Scientist: An arginine on a helix of our target, a DUF5615 domain-containing protein from Halobacteria, meets two loops of an antibody Fv at once.

The target is: MEYRVLVDENTSPRVAETLRGKGITAEHVHGVLSQGADDDSIATFARTNGYVVLTHDADFLDMEVRDDVPVFYYADDTMDTYAIADRVAAVIELVPDPTDLPPVVNVNEWE

The starting Fv is: VH: QVQLVQSGAEVKKPGASVKVSCKAFGYTFTDLLIHWVRQAPGQGLEWVGWIYPREGNTNYAQKFQGRVTMTRDTSISTAYMELSRLRSDDTAVYYCARPDEDEQYLAIWGQGTMVTVSS VL: DIQMTQSPSSVSASVGDRVTIACRASESVVISLNWYQQRPGKAPQLLIYAASNLQSGVPSRFSGSGSGTDFTLTINSLQPEDFATYYCQQDFAQNYTFGGGTKLEIK

Predicted starting complex, target first:
């Protein structure tokens, strides 16, 4: 299976652009959901369409909110677009099949 | 000012190759994809592909796979599209275009380069 | 690649008319559908992105609707400057595709 990454509303759409430039299927929530969509809508869309959610929002890590959707999480709010995309790509290279991905991956802790 | 400036018109014979350039101004060239779109005279728009200037990765429309090569030179903020084994139906205006900084739609377009292929 | 089908291919209309243009995708693009206007001899310009969001500076007589596979561009109270060619384009997939265009001509 190939990765599909959904970049949440608190992360720049340019991260999705950069991931696509790296050959990774990626969408920003503004391109696939109405503005103002809540976390439940984001989780439902991601689960239904097989996305891994990329988020800076620690609240999204709550199992009730996440609802079994796998997550790329970054805690460091000083990371720029390239740093975020590079870390995500690095994880994908190490775990090529998204079904092998841990439920939550903190991309700051990978090499 | 943000703009994309393309090389001048080309006239080619069938079987030849053409290389069109697209120089970026007013933004960081490596930040955003550069797309190529063509339009035959009197016809619609046709997406050719994109290049990611930071890393050089490319993605081509299936129709052009095997005939198109996109490259870039980051030292001069310039993208290139080369189309080989030209046919008369490759006669078109070739545009380079860049996405918006926040959305995926193509916001900034070059002026276009007319490529004429005549036997 | 996702096929985009526009209809009609051309339409003749008068100033003040309401015009609708349809765009159909061969598979769902959710709301990742843009509308461009192209005047003769010019590069295309964006009108609407993400199905219904009006670009800054575009007159409110333009509107877009739809999701999934079926989309519509509507121009209310057509003006002389609106006589141009209109293209839909999906940016959901990595391979972008355009509709065939709709030429809007003055009657």
């Amino acid at each position: 299976m190939e990765y599909r990454v959904l970049v949440d509303e608190n992360t720049s759409p340019r991260v999705a652009e950069t991931l696509r430039g790296k050959g990774i299927t990626a969408e920003h929530v503004h391109g696939v959901l109405s503005q103002g969509a809540d976390d439940d809508s984001i989780a439902t869309f991601a689960r239904t369409n097989g996305y891994v959610v990329l988020t800076h929002d620690a609240d999204f890590l709550d199992m009730e909110v996440r609802d079994d959707v796998p997550v790329f999480y970054y805690a460091d709010d000083t990371m720029d677009t390239y740093a975020i995309a590079d870390r995500v790509a690095a994880v994908i290279e190490l775990v090529p099949d998204p079904t092998d991905l841990p439920p939550v991956v903190n991309v700051n802790e990978w090499e | 000012q943000v703009q994309l400036v393309q090389s001048g018109a080309e006239v080619k014979k069938p079987g030849a190759s053409v290389k069109v350039s697209c120089k970026a101004f007013g933004y960081t060239f490596t930040d955003l994809l550069i797309h190529w779109v063509r339009q035959a005279p009197g016809q619609g728009l046709e997406w050719v592909g994109w290049i990611y200037p930071r890393e050089g990765n490319t993605n081509y429309a299936q129709k052009f796979q095997g005939r198109v090569t996109m490259t870039r030179d980051t030292s001069i903020s310039t993208a290139y599209m080369e189309l080989s084994r030209l046919r008369s139906d490759d006669t078109a205006v070739y545009y380079c275009a860049r996405p918006d900084e926040d959305e995926q739609y193509l916001a900034i377009w070059g002026q276009g380069t007319m490529v004429t292929v005549s036997s | 690649d996702i096929q985009m089908t526009q209809s009609p291919s051309s339409v003749s209309a008068s100033v003040g008319d309401r015009v609708t243009i349809a765009c159909r995708a061969s598979e769902s693009v959710v709301i990742s559908l843009n509308w461009y206007q192209q005047r003769p001899g010019k590069a295309p310009q964006l009108l609407i992105y993400a199905a219904s969001n009006l670009q800054s500076g575009v007159p409110s007589r333009f509107s877009g609707s739809g999701s999934g596979t079926d989309f519509t561009l509507t121009i209310n109270s057509l003006q002389p400057e609106d006589f141009a060619t209109y293209y839909c384009q999906q940016d959901f997939a990595q391979n972008y595709t355009f509709g065939g265009g709709t030429k809007l001509e003055i009657k």

How should I read the results?

Colleague: Every structure and binding effect here is computed, so however believable, none is a measurement. HC and LC mark the antibody's heavy and light chains, each numbered sequentially, and unprefixed residues, like that arginine, Arg20, are the target's. Each design is built on the best design so far and compared with it.

Scientist: What does LC V30F do in CDR-L1?

Colleague: It outperforms the start in silico and is carried forward. LC Val30 rests against Phe45, whereas the phenylalanine reaches Val32 too, probably covering this hydrophobic patch more fully. LC Ile31 and LC Ser32 also gain backbone hydrogen bonds to Gly31, though HC Asp31 loses its bond to Tyr82.

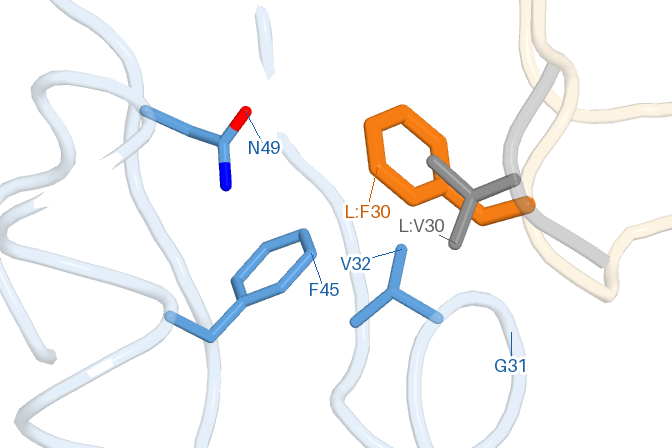
LC V30F beside Gly31, Val32, Phe45 and Asn49, with the old side chain gray, the new one orange and target residues blue. In every panel, a dashed line is a polar contact in that particular model; some don't hold up in repeat predictions, and the text doesn't count them.

Scientist: And HC Y52T, in CDR-H2?

Colleague: That scores far below the best design so far. HC Tyr52 lies against Gly21, where the lack of a side chain lets a ring approach the helix closely. Threonine may be too short, but this design cannot be placed reliably on the target.

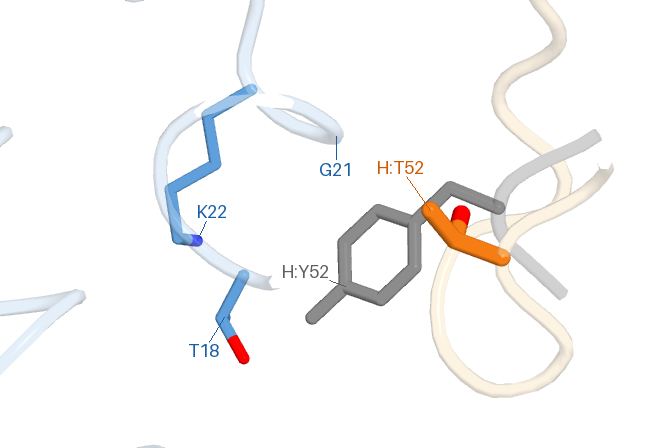
HC Y52T with Thr18, Gly21 and Lys22.

Scientist: How does LC Y96R fare in CDR-L3?

Colleague: It underperforms badly in silico. The tyrosine only grazes Arg20, and its replacement brings a positive charge close to that positive side chain. Repulsion is the likely cost, and the hydrogen bond from LC Phe92's backbone to Arg20 disappears too.

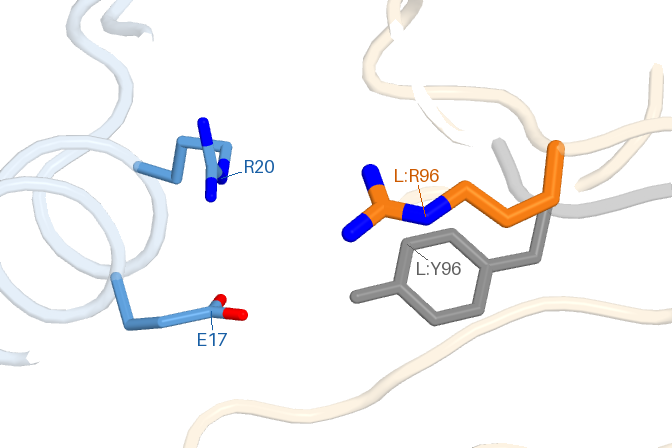
LC Y96R with Glu17 and Arg20.

Scientist: What about LC F92N in the same loop?

Colleague: It scores far below the best design so far. LC Phe92 packs against Glu27 and Val32 while its backbone bonds to Arg20. The smaller, polar asparagine keeps only a faint touch on Glu27, which suggests that it leaves too much surface uncovered.

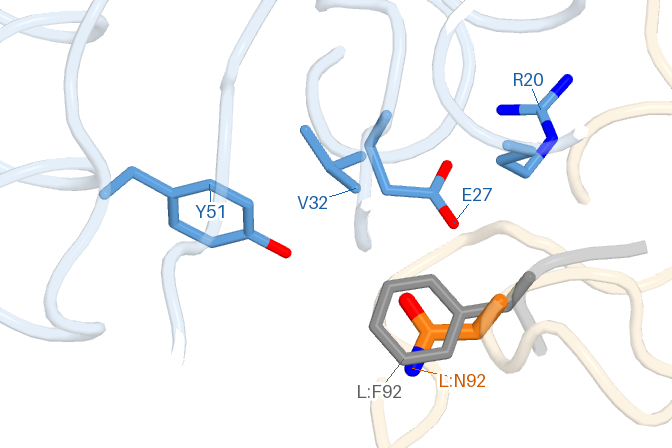
LC F92N with Arg20, Glu27, Val32 and Tyr51.

Scientist: What happens with HC E101D in CDR-H3?

Colleague: The design scores about level, so glutamate stays. Glutamate hardly meets Arg14, while aspartate makes a salt bridge and a backbone hydrogen bond with it. The contacts don't explain why this brings no advantage.

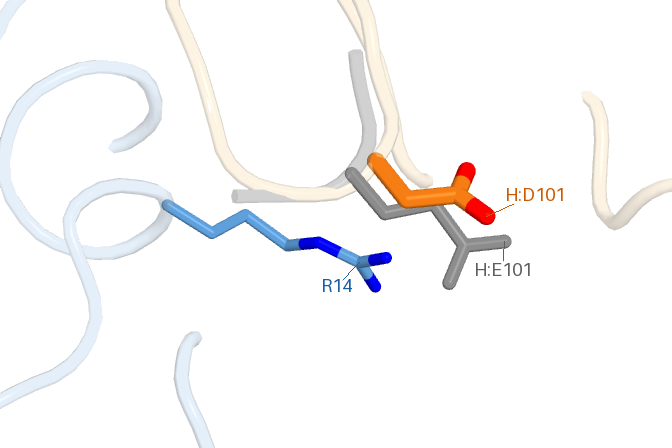
HC E101D with Arg14.

Scientist: And HC L32H, in CDR-H1?

Colleague: It scores far above the best design so far and takes its place. Leucine leans on Arg14. Histidine keeps that contact, adds packing against Glu17 and hydrogen-bonds to it. A polar ring that can donate to a carboxylate plausibly suits this charged stretch of helix better than a hydrocarbon does.

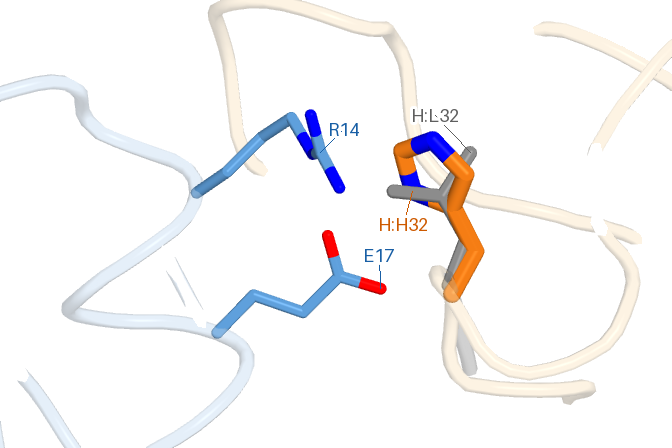
HC L32H with Arg14 and Glu17.

Scientist: What does HC Y52H give?

Colleague: A design that underperforms by a wide margin in silico. No trustworthy arrangement of the complex emerges, so its contacts are unknown. Histidine is smaller and more polar than tyrosine, and an aromatic ring alone is apparently not enough against Gly21.

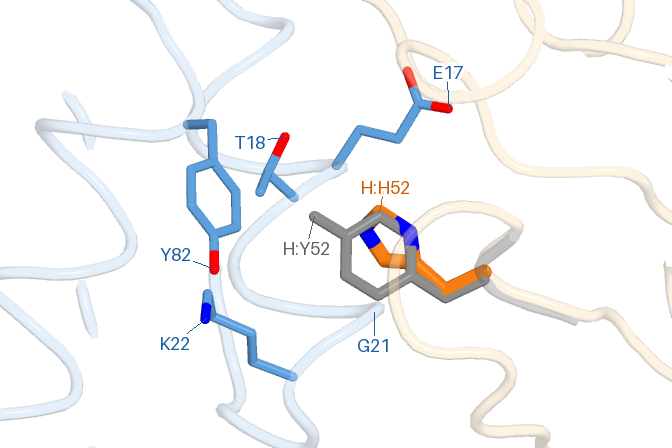
HC Y52H laid onto the earlier design's pose, with Glu17, Thr18, Gly21, Lys22 and Tyr82.

Scientist: How about HC L33I together with LC F92R?

Colleague: The pair scores below the best design so far. In CDR-H1, HC Ile33 keeps leucine's contacts with Glu17 and adds Gly21. LC Arg92 forms a salt bridge with Glu27, but gives up phenylalanine's packing on Val32 and sits near the like-charged Arg4. Those costs may outweigh the bridge, though neither edit can be blamed alone.

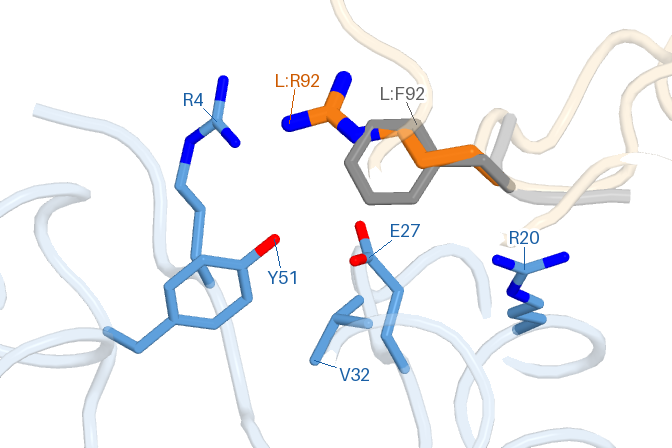
LC F92R with Arg4, Arg20, Glu27, Val32 and Tyr51.

Scientist: What comes of LC A93V in CDR-L3?

Colleague: In silico, it underperforms. Alanine just brushes Arg20, and valine brushes both Arg20 and Glu27, so the contacts offer little explanation. Perhaps a branched side chain restricts the loop's shape.

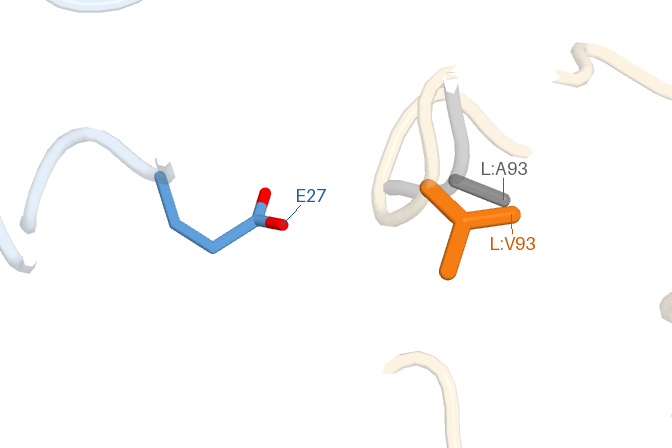
LC A93V with Glu27.

Scientist: And LC S32Q, in CDR-L1?

Colleague: This design scores below the best design so far. Serine hydrogen-bonds to the backbone of Gly31 through both its side chain and its own backbone. Glutamine still touches Gly31 but bonds to Glu27 instead, and LC Ile31 loses its backbone bond to Gly31. The short serine seems better at holding this loop close.

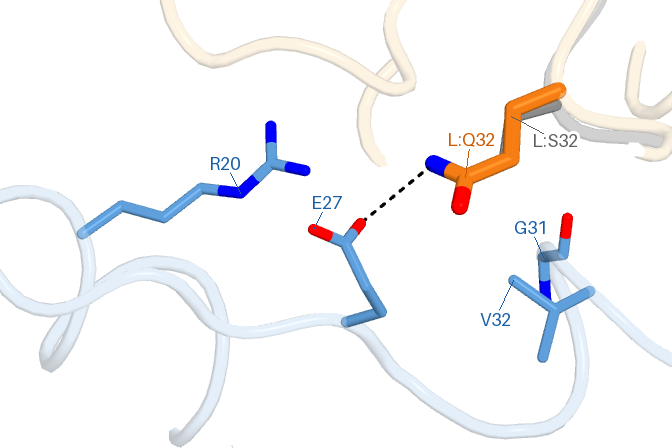
LC S32Q with Arg20, Glu27, Gly31 and Val32.

Scientist: What about LC F92L combined with LC A93G?

Colleague: Together they outperform the best design so far in silico, and both are kept. Leucine retains the packing on Glu27 but loses Val32 and the backbone bond to Arg20. Where alanine made only glancing contact, glycine's backbone bonds to Arg20 and Glu27. Elsewhere, HC Gln104 gains packing on Arg20, while CDR-L1 loses some contact with Gly31. Glycine's flexibility may let CDR-L3 settle closer, but the credit belongs to the pair.

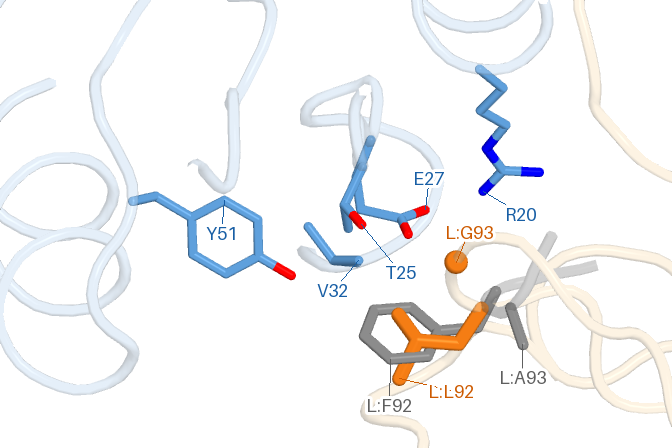
LC F92L and LC A93G with Arg20, Thr25, Glu27, Val32 and Tyr51.

Scientist: How does HC Y52D compare?

Colleague: It scores far below that design. Aspartate touches Gly21, as tyrosine does, but HC Glu55 no longer packs against Lys22. I suspect that a small, charged group covers this spot poorly and is costly to strip of water.

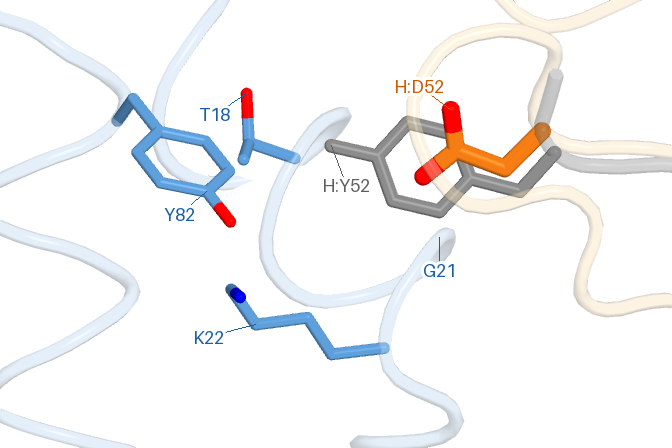
HC Y52D with Thr18, Gly21, Lys22 and Tyr82.

Scientist: And HC Y52M?

Colleague: Methionine underperforms in silico, though less severely than threonine, histidine or aspartate. It also lies against Gly21, so the contacts don't explain the drop. Taken together, these edits suggest a preference for a large, mostly nonpolar side chain, with tyrosine's broad ring fitting better than a flexible chain.

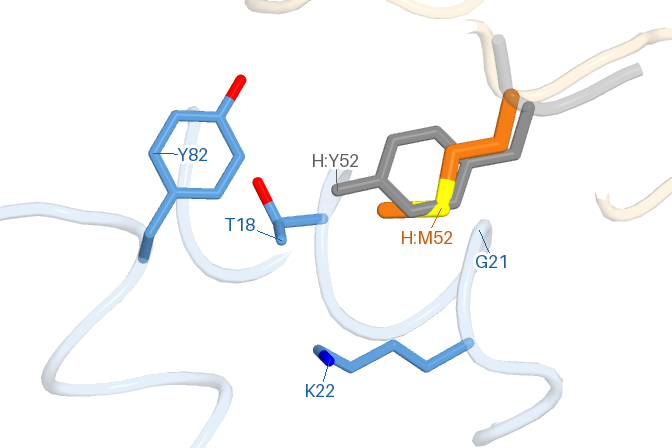
HC Y52M with Thr18, Gly21, Lys22 and Tyr82.

Scientist: What do LC F30K and LC Q94E do together?

Colleague: They score far below the best design so far. There, LC Phe30 covers Val32, Phe45 and Asn49, while LC Gln94 in CDR-L3 rests on Arg20 and bonds to its backbone. The new complex is too uncertain to read contacts from. Lysine would suit a hydrophobic patch poorly, and glutamate cannot donate a hydrogen bond to a backbone carbonyl, so either or both could be responsible.

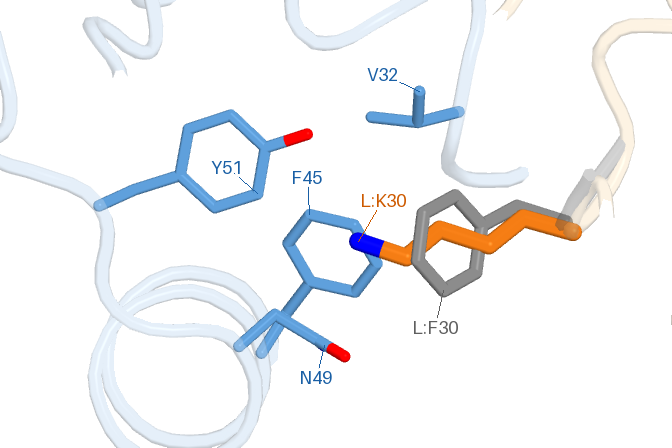
LC F30K laid onto the earlier design's pose, with Val32, Phe45, Asn49 and Tyr51.

Scientist: What is the result of LC G93Q?

Colleague: The design underperforms in silico. Glycine's backbone bonds to Arg20 and Glu27 give way to a slight touch on Arg20. HC Gln104 and LC Gln94 also lose hydrogen bonds with Arg20, although LC Leu92 gains one and LC Gln94 bonds to Ile24. As with valine, a larger side chain here seems to hinder the loop's fit.

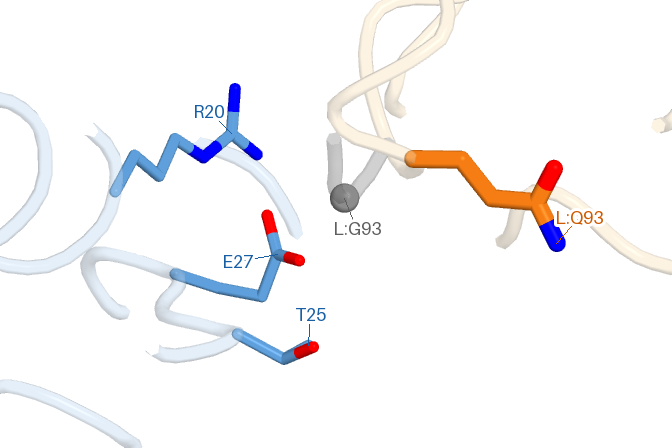
LC G93Q with Arg20, Thr25 and Glu27.

Scientist: Which design is best overall?

Colleague: The one carrying HC L32H, LC V30F, LC F92L and LC A93G. It scores far above the start, and its interface is predicted with confidence.

Its sequence is: VH: QVQLVQSGAEVKKPGASVKVSCKAFGYTFTDHLIHWVRQAPGQGLEWVGWIYPREGNTNYAQKFQGRVTMTRDTSISTAYMELSRLRSDDTAVYYCARPDEDEQYLAIWGQGTMVTVSS VL: DIQMTQSPSSVSASVGDRVTIACRASESVFISLNWYQQRPGKAPQLLIYAASNLQSGVPSRFSGSGSGTDFTLTINSLQPEDFATYYCQQDLGQNYTFGGGTKLEIK

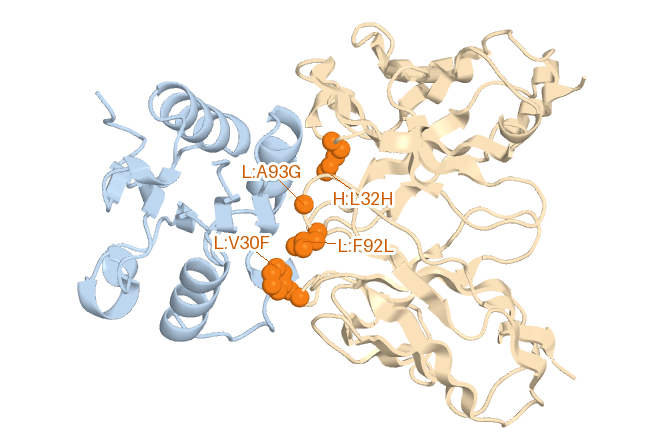
The whole final complex, with the target pale blue, the binder pale orange and side chains that differ from the start as orange spheres.

Scientist: So what does this target want from a binder?

Colleague: Along the helix from Arg14 to Lys22, the predictions favor histidine at HC 32 to bond with Glu17, and tyrosine at HC 52 to cover Gly21. Arg20 is surrounded by hydrogen-bond partners, including HC Gln104, LC Tyr96 and the CDR-L3 backbone. In that loop, they favor hydrophobic leucine at LC 92 paired with glycine at LC 93. In CDR-L1, they favor phenylalanine at LC 30 over Val32 and Phe45, and a short serine at LC 32 bonding to Gly31.

They weigh against a positive charge at LC 96 beside Arg20, small or strongly polar replacements at HC 52, asparagine at LC 92, and extra bulk at LC 32 or LC 93. An added salt bridge or hydrogen bond does not by itself promise better predicted binding, especially when existing contacts are lost in exchange.